The site on this target mixed exposed hydrophobic side chains with a crowd of arginines, so a binder had to cover greasy surface while accommodating the positive charge around it. The target was the N-terminal MTTase domain of tRNA-2-methylthio-N(6)-dimethylallyladenosine synthase from Magnetococcus marinus, and the binder was a 120-residue nanobody. All structures and effects on binding described here came from computer prediction, not from experiments.

Target sequence: KHLYIKTFGCQMNSYDSTRMADLLGESHAFQSTDDPEKADLIILNTCHIREKAEDKLFSELGRLRPLAERGVILAVGGCVGQAEGRTIFSRAPYVRMVFGPQNYHKLPQMIQRALD

Starting nanobody: EVQLVESGGGLVQAGGSLRLSCAASGFTQPILLRTWYRQAPGKEREWVAAITDGGDTNYADSVKGRFTISRDNSKNTVYLQMNSLKPEDTAVYYCNVRAEDDDDGAIFYWGQGTQVTVSS

The two are predicted to dock like this:
């Protein structure tokens, strides 16, 4: 299975993205890819969902929608609270999951629930 | 205990209609999103349609114009009206509910699925 992570914003998100890839490589044997068309799981990792980062996030979610409709698991991580999660599900209901930084250690469990 | 029970599947000729139901029980947290997915043999589970807590609907391009998602809050039930069915709609259809979680995540619940078979 292949994992594509796209990181928006600051350098701390790049560190978190590396940690996420390591966790899922250990738990589910995900291998990283630079090509979203090859991915079974796509994580968009954002530092700031509000303002300009929000526009870029939803533009990218729109671009990835055909992949999500065909079964690719599309997830949004980063600085995401309850209000941002509601907005994401309202505007992009094909997104499978949304999670904040306190939940990164739970990613293997969350992905397993998404896979059935 | 949370339960999702799908019903309404069956065998139908191409061009026909079916209405799926998903009755939900045992929820204590606010429901954010009600979704239908489907899975054909040998394929990944794909997103079909969703309805938000506010009643906004969204559909996969492959079903837009043919399928309608709706809900009845008094019965805690979500429906999928499927019209103009095609053989490629043949799949197990799964109900999915996303509810709020105390940790700013979402709790996912899946039903057992109901088979829809569309013959040519």
């Amino acid at each position: 299975k292949h994992l594509y992570i796209k990181t928006f914003g600051c350098q701390m998100n790049s560190y978190d993205s590396t940690r996420m890839a390591d966790l899922l490589g250990e738990s589910h044997a995900f291998q990283s890819t630079d090509d979203p068309e090859k991915a079974d799981l796509i994580i968009l990792n954002t530092c700031h969902i509000r303002e300009k980062a929000e526009d870029k996030l939803f533009s990218e979610l729109g671009r990835l929608r055909p992949l999500a409709e065909r079964g690719v698991i599309l997830a949004v991580g980063g600085c995401v609270g309850q209000a941002e999660g509601r907005t994401i599900f309202s505007r992009a209901p094909y997104v499978r999951m949304v999670f904040g930084p306190q939940n990164y250690h739970k990613l293997p469990q969350m992905i397993q629930r998404a896979l059935d | 205990e949370v339960q999702l029970v799908e019903s309404g599947g069956g065998l139908v000729q191409a061009g026909g209609s079916l209405r799926l139901s998903c009755a939900a029980s045992g929820f204590t947290q606010p429901i954010l999103l009600r979704t239908w997915y489907r899975q054909a043999p040998g394929k990944e589970r794909e997103w079909v349609a969703a309805i938000t807590d506010g009643g906004d609907t969204n559909y996969a391009d492959s079903v837009k114009g043919r399928f309608t998602i709706s809900r009845d809050n008094s019965k805690n039930t979500v429906y999928l009206q499927m019209n103009s069915l095609k053989p490629e709609d043949t799949a197990v259809y799964y109900c999915n509910v996303r509810a709020e979680d105390d940790d700013d995540g979402a709790i996912f619940y899946w039903g057992q699925g109901t088979q829809v078979t569309v013959s040519s």

Residues are numbered sequentially along each chain, not by an antibody scheme. A script chose the swaps, all in the binder, and each step was compared with the baseline, the best design up to that point.

Step 1 made the swap Y59W in CDR2, where the tyrosine's backbone hydrogen-bonded to target R65. The change was predicted to be tolerated, with no real gain, and the baseline stayed. Tryptophan kept the bond, probably because a main-chain contact depends little on which aromatic ring is attached.

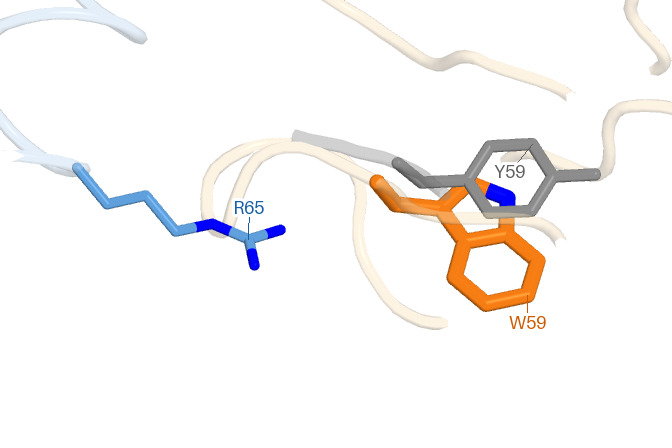
Y59W beside target R65, with the old side chain gray, the new one orange and target residues blue. In every panel, a dashed line is a polar contact in that particular model; the discussion ignores those that don't recur across predictions.

Step 2 tried L32Q in CDR1, replacing a leucine that lay against target R86 and F89. This was expected to hurt badly, and no reliable binding pose emerged. A polar amide was probably a poor cover for the phenyl ring and the hydrocarbon stretch of the arginine.

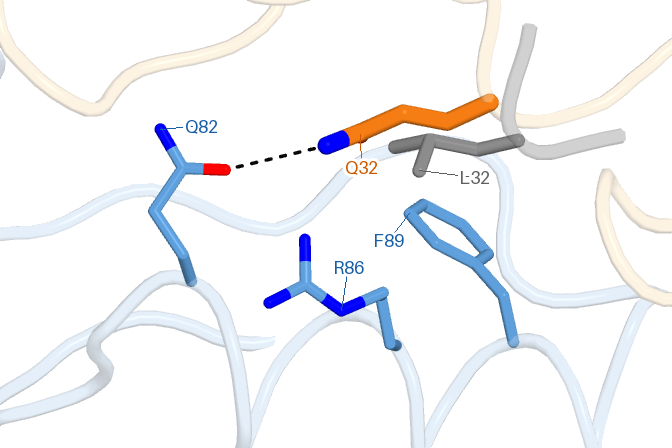
L32Q with target Q82, R86 and F89.

In step 3, T52R replaced a CDR2 threonine that grazed target F89 and S90. The prediction was severely damaging, with no dependable placement of the binder. Arginine may have been too long for the space, and it brought positive charge toward target R86 and R91.

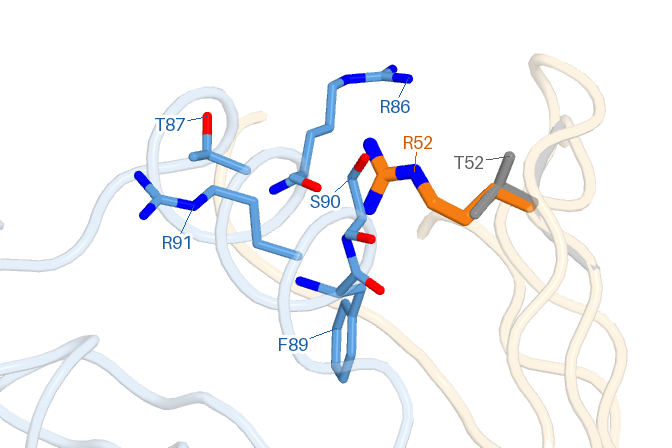
T52R with target R86, F89, S90 and R91.

Step 4 combined L32I with D102E in CDR3. The leucine rested on target R86 and F89, while the aspartate had no stable partner. Together the swaps were predicted to be advantageous, and both entered the baseline. I32 kept the leucine's contacts, and E102 brushed target Q82. Elsewhere, binder E44 met target G71, and binder F108 shifted its packing from target R96 to R113. Isoleucine preserved the hydrophobic cover and glutamate added reach, but the gain could not be assigned to either alone.

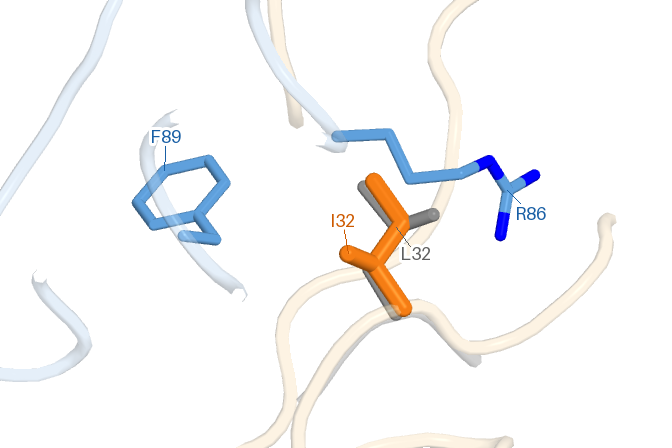
L32I with target R86 and F89.

Step 5 paired L33F in CDR1 with D103E in CDR3. The leucine packed against target F89 and P93, and the aspartate only skimmed target K106. The pair was expected to hurt greatly and left the pose uncertain. A rigid ring may have crowded the leucine's space, although the glutamate could also have contributed.

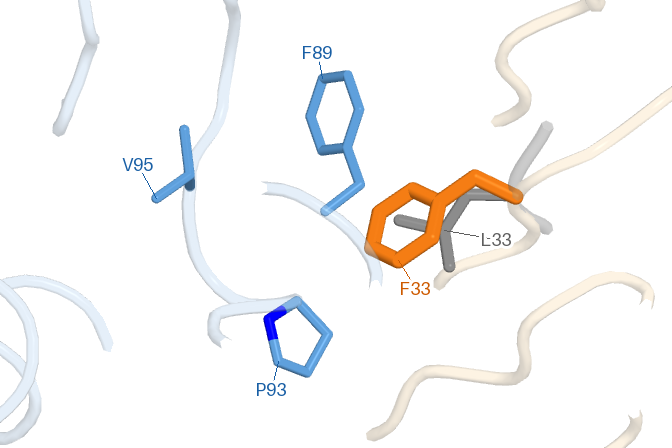
L33F with target F89, P93 and V95.

Step 6 changed that same lightly engaged aspartate alone, with D103F. The swap was predicted to be damaging. Phenylalanine found no lasting contact, and binder R98 lost its hydrogen bond to the backbone of target V95. An exposed ring with nothing to cover may have unsettled CDR3.

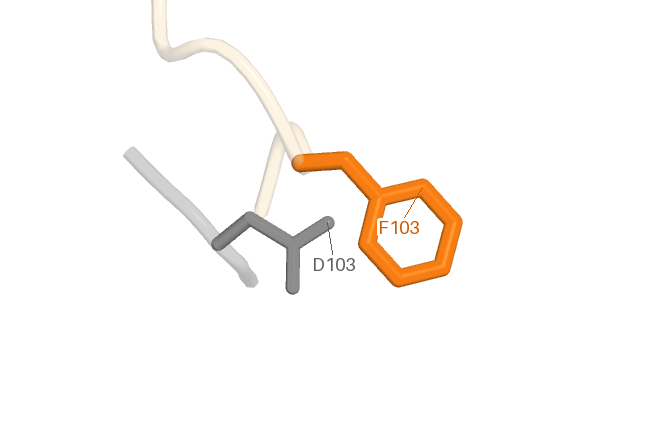
D103F, with no target residue near enough to be drawn.

Step 7 brought together N58R in CDR2 and A106V in CDR3. The asparagine hydrogen-bonded to target R65 and touched P93, and the alanine sat against target F89. Predictions marked the combination as very damaging, with no trustworthy pose. Arginine could have been repelled by R65, or valine could have overfilled a close contact, and the step did not separate these possibilities.

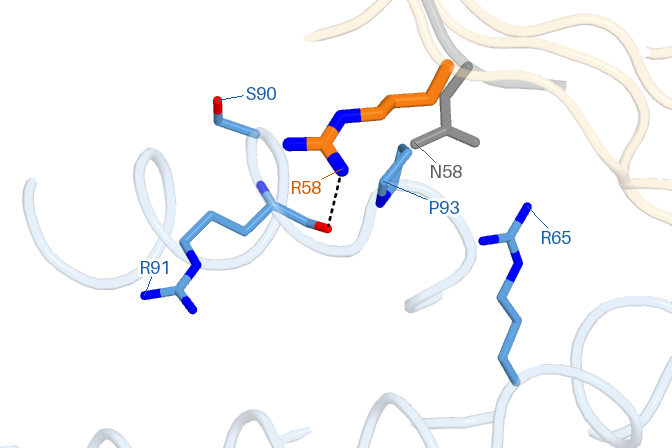
N58R with target R65, S90, R91 and P93.

Step 8 tested T52I with D104T in CDR3. In this baseline the threonine lay on target S90, and the aspartate lightly met target N103. The two swaps were expected to hurt. I52 still rested on S90, T104 made only glancing contact with target V98, F99 and N103, and binder E44 left target G71. These small shifts did not clearly explain the loss.

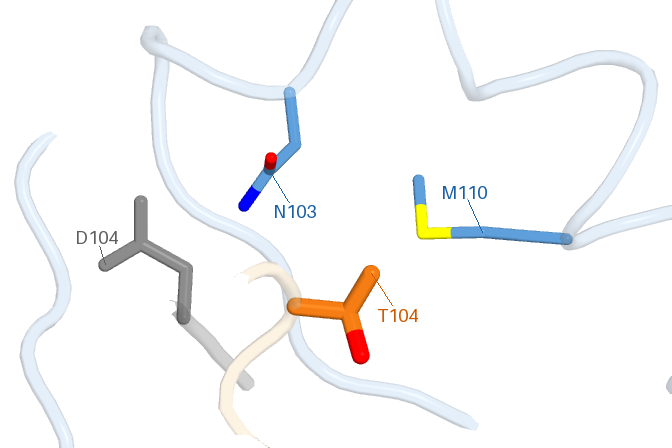
D104T with target N103 and M110.

Step 9 introduced R98W in CDR3. The arginine packed on target F89 and R96 and hydrogen-bonded to the backbone of V95 and R96, though its charge lay close to that of R96. Tryptophan was predicted to be highly damaging, and the complex could not be modelled with confidence. The broad, rigid indole probably did not fit where a slender, flexible chain had run.

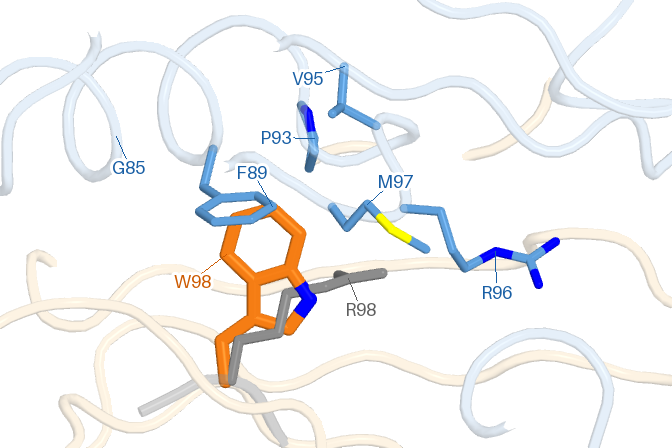
R98W with target F89, P93, V95, R96 and M97.

Step 10 made the single swap N58Q, at the asparagine that touched target R65 and P93. It was expected to help and joined the baseline. Glutamine kept those contacts and added a hydrogen bond to the backbone of target R91. Binder W47 also gained a bond to the backbone of target P93, while binder Y37 lost its bond to target R96. The extra methylene apparently let the neutral amide reach further without adding charge beside the arginines.

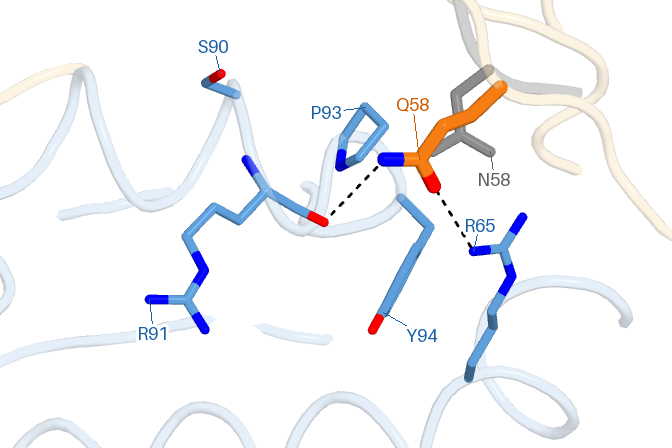
N58Q with target R65, S90, R91, P93 and Y94.

Step 11 tried L33K, at the leucine covering target F89 and P93. A heavily damaging effect was predicted, and the binder had no settled position. Lysine probably placed a charge against nonpolar surface while giving up the leucine's compact, branched shape.

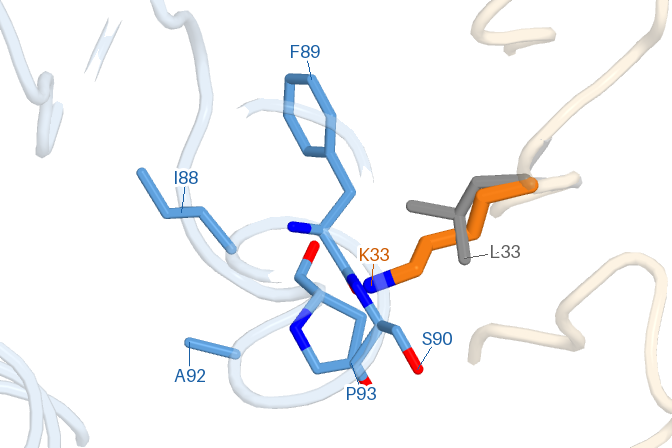
L33K with target F89, S90, A92 and P93.

In step 12, G105I added a side chain to a CDR3 glycine that just reached target V98. The swap was predicted to be tolerated but no better, so it was not kept. Isoleucine packed against target G85 and V98. There seemed to be room for it, although the added contact may have been offset by strain in the loop.

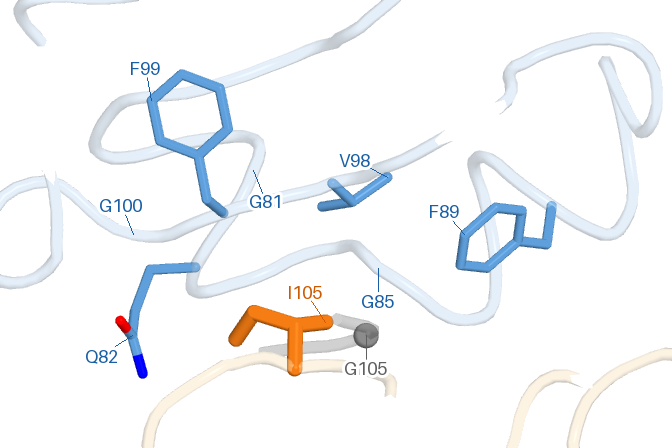
G105I with target G81, G85, F89 and V98.

Step 13 joined D104G to F108E, both in CDR3. The aspartate by now hydrogen-bonded to target N103, while the phenylalanine lay on target R113 and A114 and bonded to R113 through its backbone. The pair was expected neither to help nor to hurt, and the baseline was unchanged. G104 had no steady contact, but E108 packed on target R96 and formed a salt bridge with it. The framework contacts also shifted: binder W110 traded its bond to target R113 for packing on R96, binder R45 lost its bond to R96, and binder W47 gained a main-chain bond to target E69. Gains and losses plausibly cancelled.

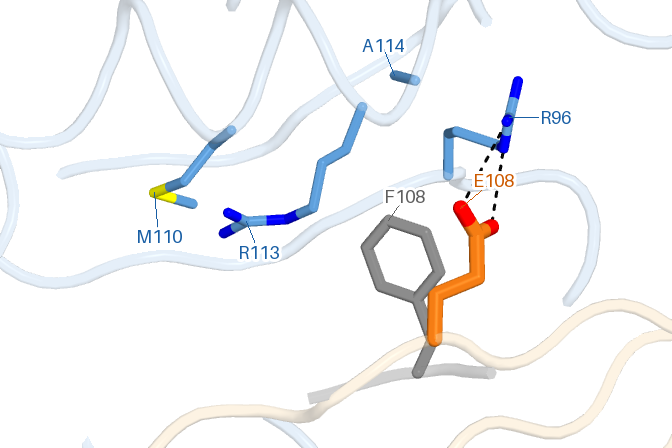
F108E with target R96, M110, R113 and A114.

Step 14 applied R98W to the baseline that now carried Q58. The arginine still lay against target F89 and R96 and bonded to the R96 backbone. Once more the swap was expected to hurt severely, and it gave no credible pose. The change at binder position 58 had apparently done nothing to make room for the indole.

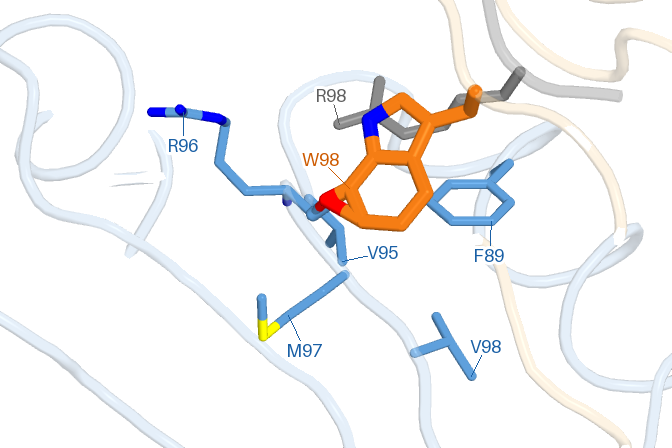
R98W with target F89, V95, R96, M97 and V98.

Step 15 combined L33G and D104K, changing the leucine on target F89 and P93 and the aspartate bonded to target N103. This was predicted to be strongly damaging, leaving the binding mode unresolved. Glycine stripped away the hydrophobic cover, and lysine reversed a charge facing a basic target. Since the aspartate had been dispensable in step 13, the leucine's loss was a reasonable suspect, but an unproven one.

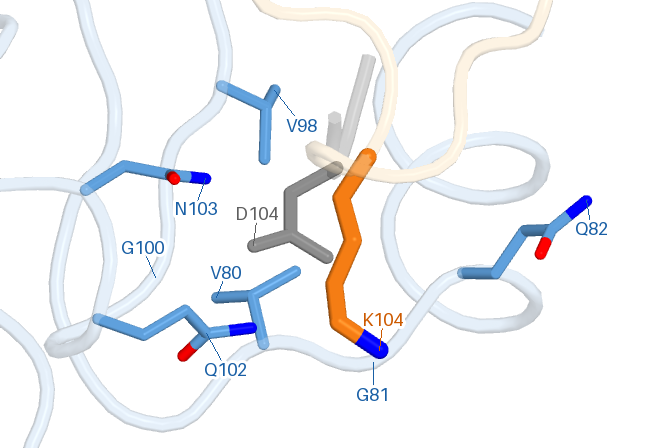
D104K with target Q82, G100, Q102 and N103.

Step 16 paired A50Y in CDR2 with D103N. The alanine sat on target P93, and the aspartate barely reached the target's own N103. The swaps were expected to hurt a great deal, and no convincing complex was obtained. Tyrosine was probably too large for a spot that a methyl group had filled, though losing the acidic charge may also have mattered.

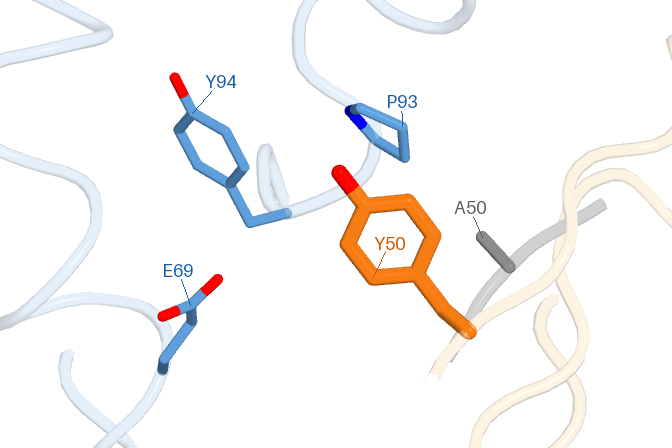
A50Y with target E69, P93 and Y94.

Step 17 tested R98K, at the arginine that touched target F89 and R96 and bonded to the R96 backbone. Lysine was predicted to be advantageous and was carried into the baseline. It kept the packing on F89 but dropped the contacts with R96. Binder F108 gained contact with target M97, and binder T52 left target S90. Considering the tryptophan results too, this position seemed to favor a slim chain, and withdrawing from the positively charged R96 may have outweighed the lost bond.

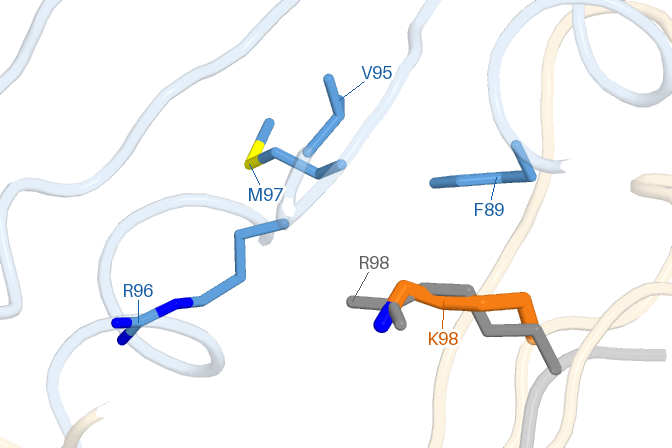
R98K with target F89, V95, R96 and M97.

Step 18 made the swaps I32S and Y59N. The isoleucine covered target R86 and F89, and the tyrosine's backbone bonded to target R65. The predicted effect was extremely damaging, with no clear pose. As with glutamine in step 2, a polar residue at binder position 32 probably failed to cover F89, although removing the aromatic ring at 59 could have added to the harm.

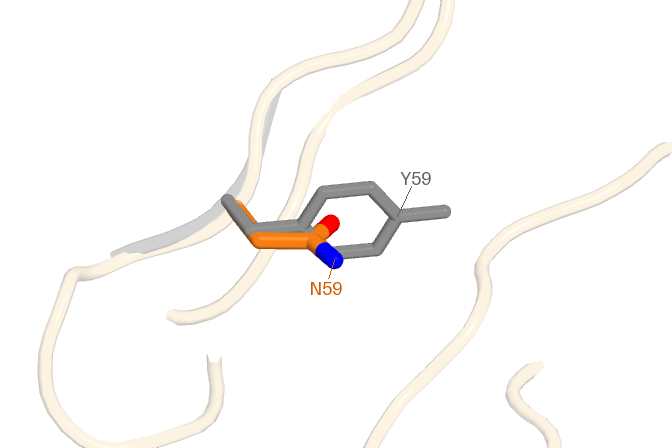
Y59N, with no target residue close enough to be shown.

The best design overall was the baseline from step 17, carrying L32I, N58Q, R98K and D102E. It was predicted to bind far better than the starting nanobody, and its interface was modelled with confidence.

Final nanobody: EVQLVESGGGLVQAGGSLRLSCAASGFTQPIILRTWYRQAPGKEREWVAAITDGGDTQYADSVKGRFTISRDNSKNTVYLQMNSLKPEDTAVYYCNVKAEDEDDGAIFYWGQGTQVTVSS

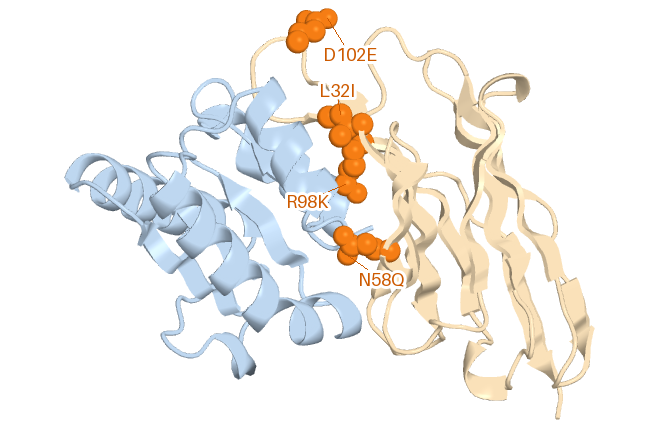
The whole final complex, with the target pale blue, the binder pale orange and the side chains that differ from the start as orange spheres.

The predictions favored a binder that covered target F89 and P93 with closely fitting nonpolar groups. That meant an aliphatic residue at binder position 32, leucine at 33 and the slim chain of lysine at 98. The alanines at 50 and 106 were best left small, though they were enlarged only in paired swaps. A neutral glutamine at 58 suited target R65 and the R91 backbone, next to binder W47, which lay across target R65, E69, P93 and Y94. Acidic binder residues D53 and E100 paired with target R86, while binder F108 and W110 held the edge around target R96 and R113.

Binder positions 59 and 105 accepted larger side chains without predicted benefit, and 104 and 108 could change together without net loss. The predictions argued against polar residues at 32, lysine at 33, arginine at 52, and bulky rings at 98 or the exposed position 103. Every variant that added positive charge fared much worse, and all the retained swaps were conservative changes of shape or reach.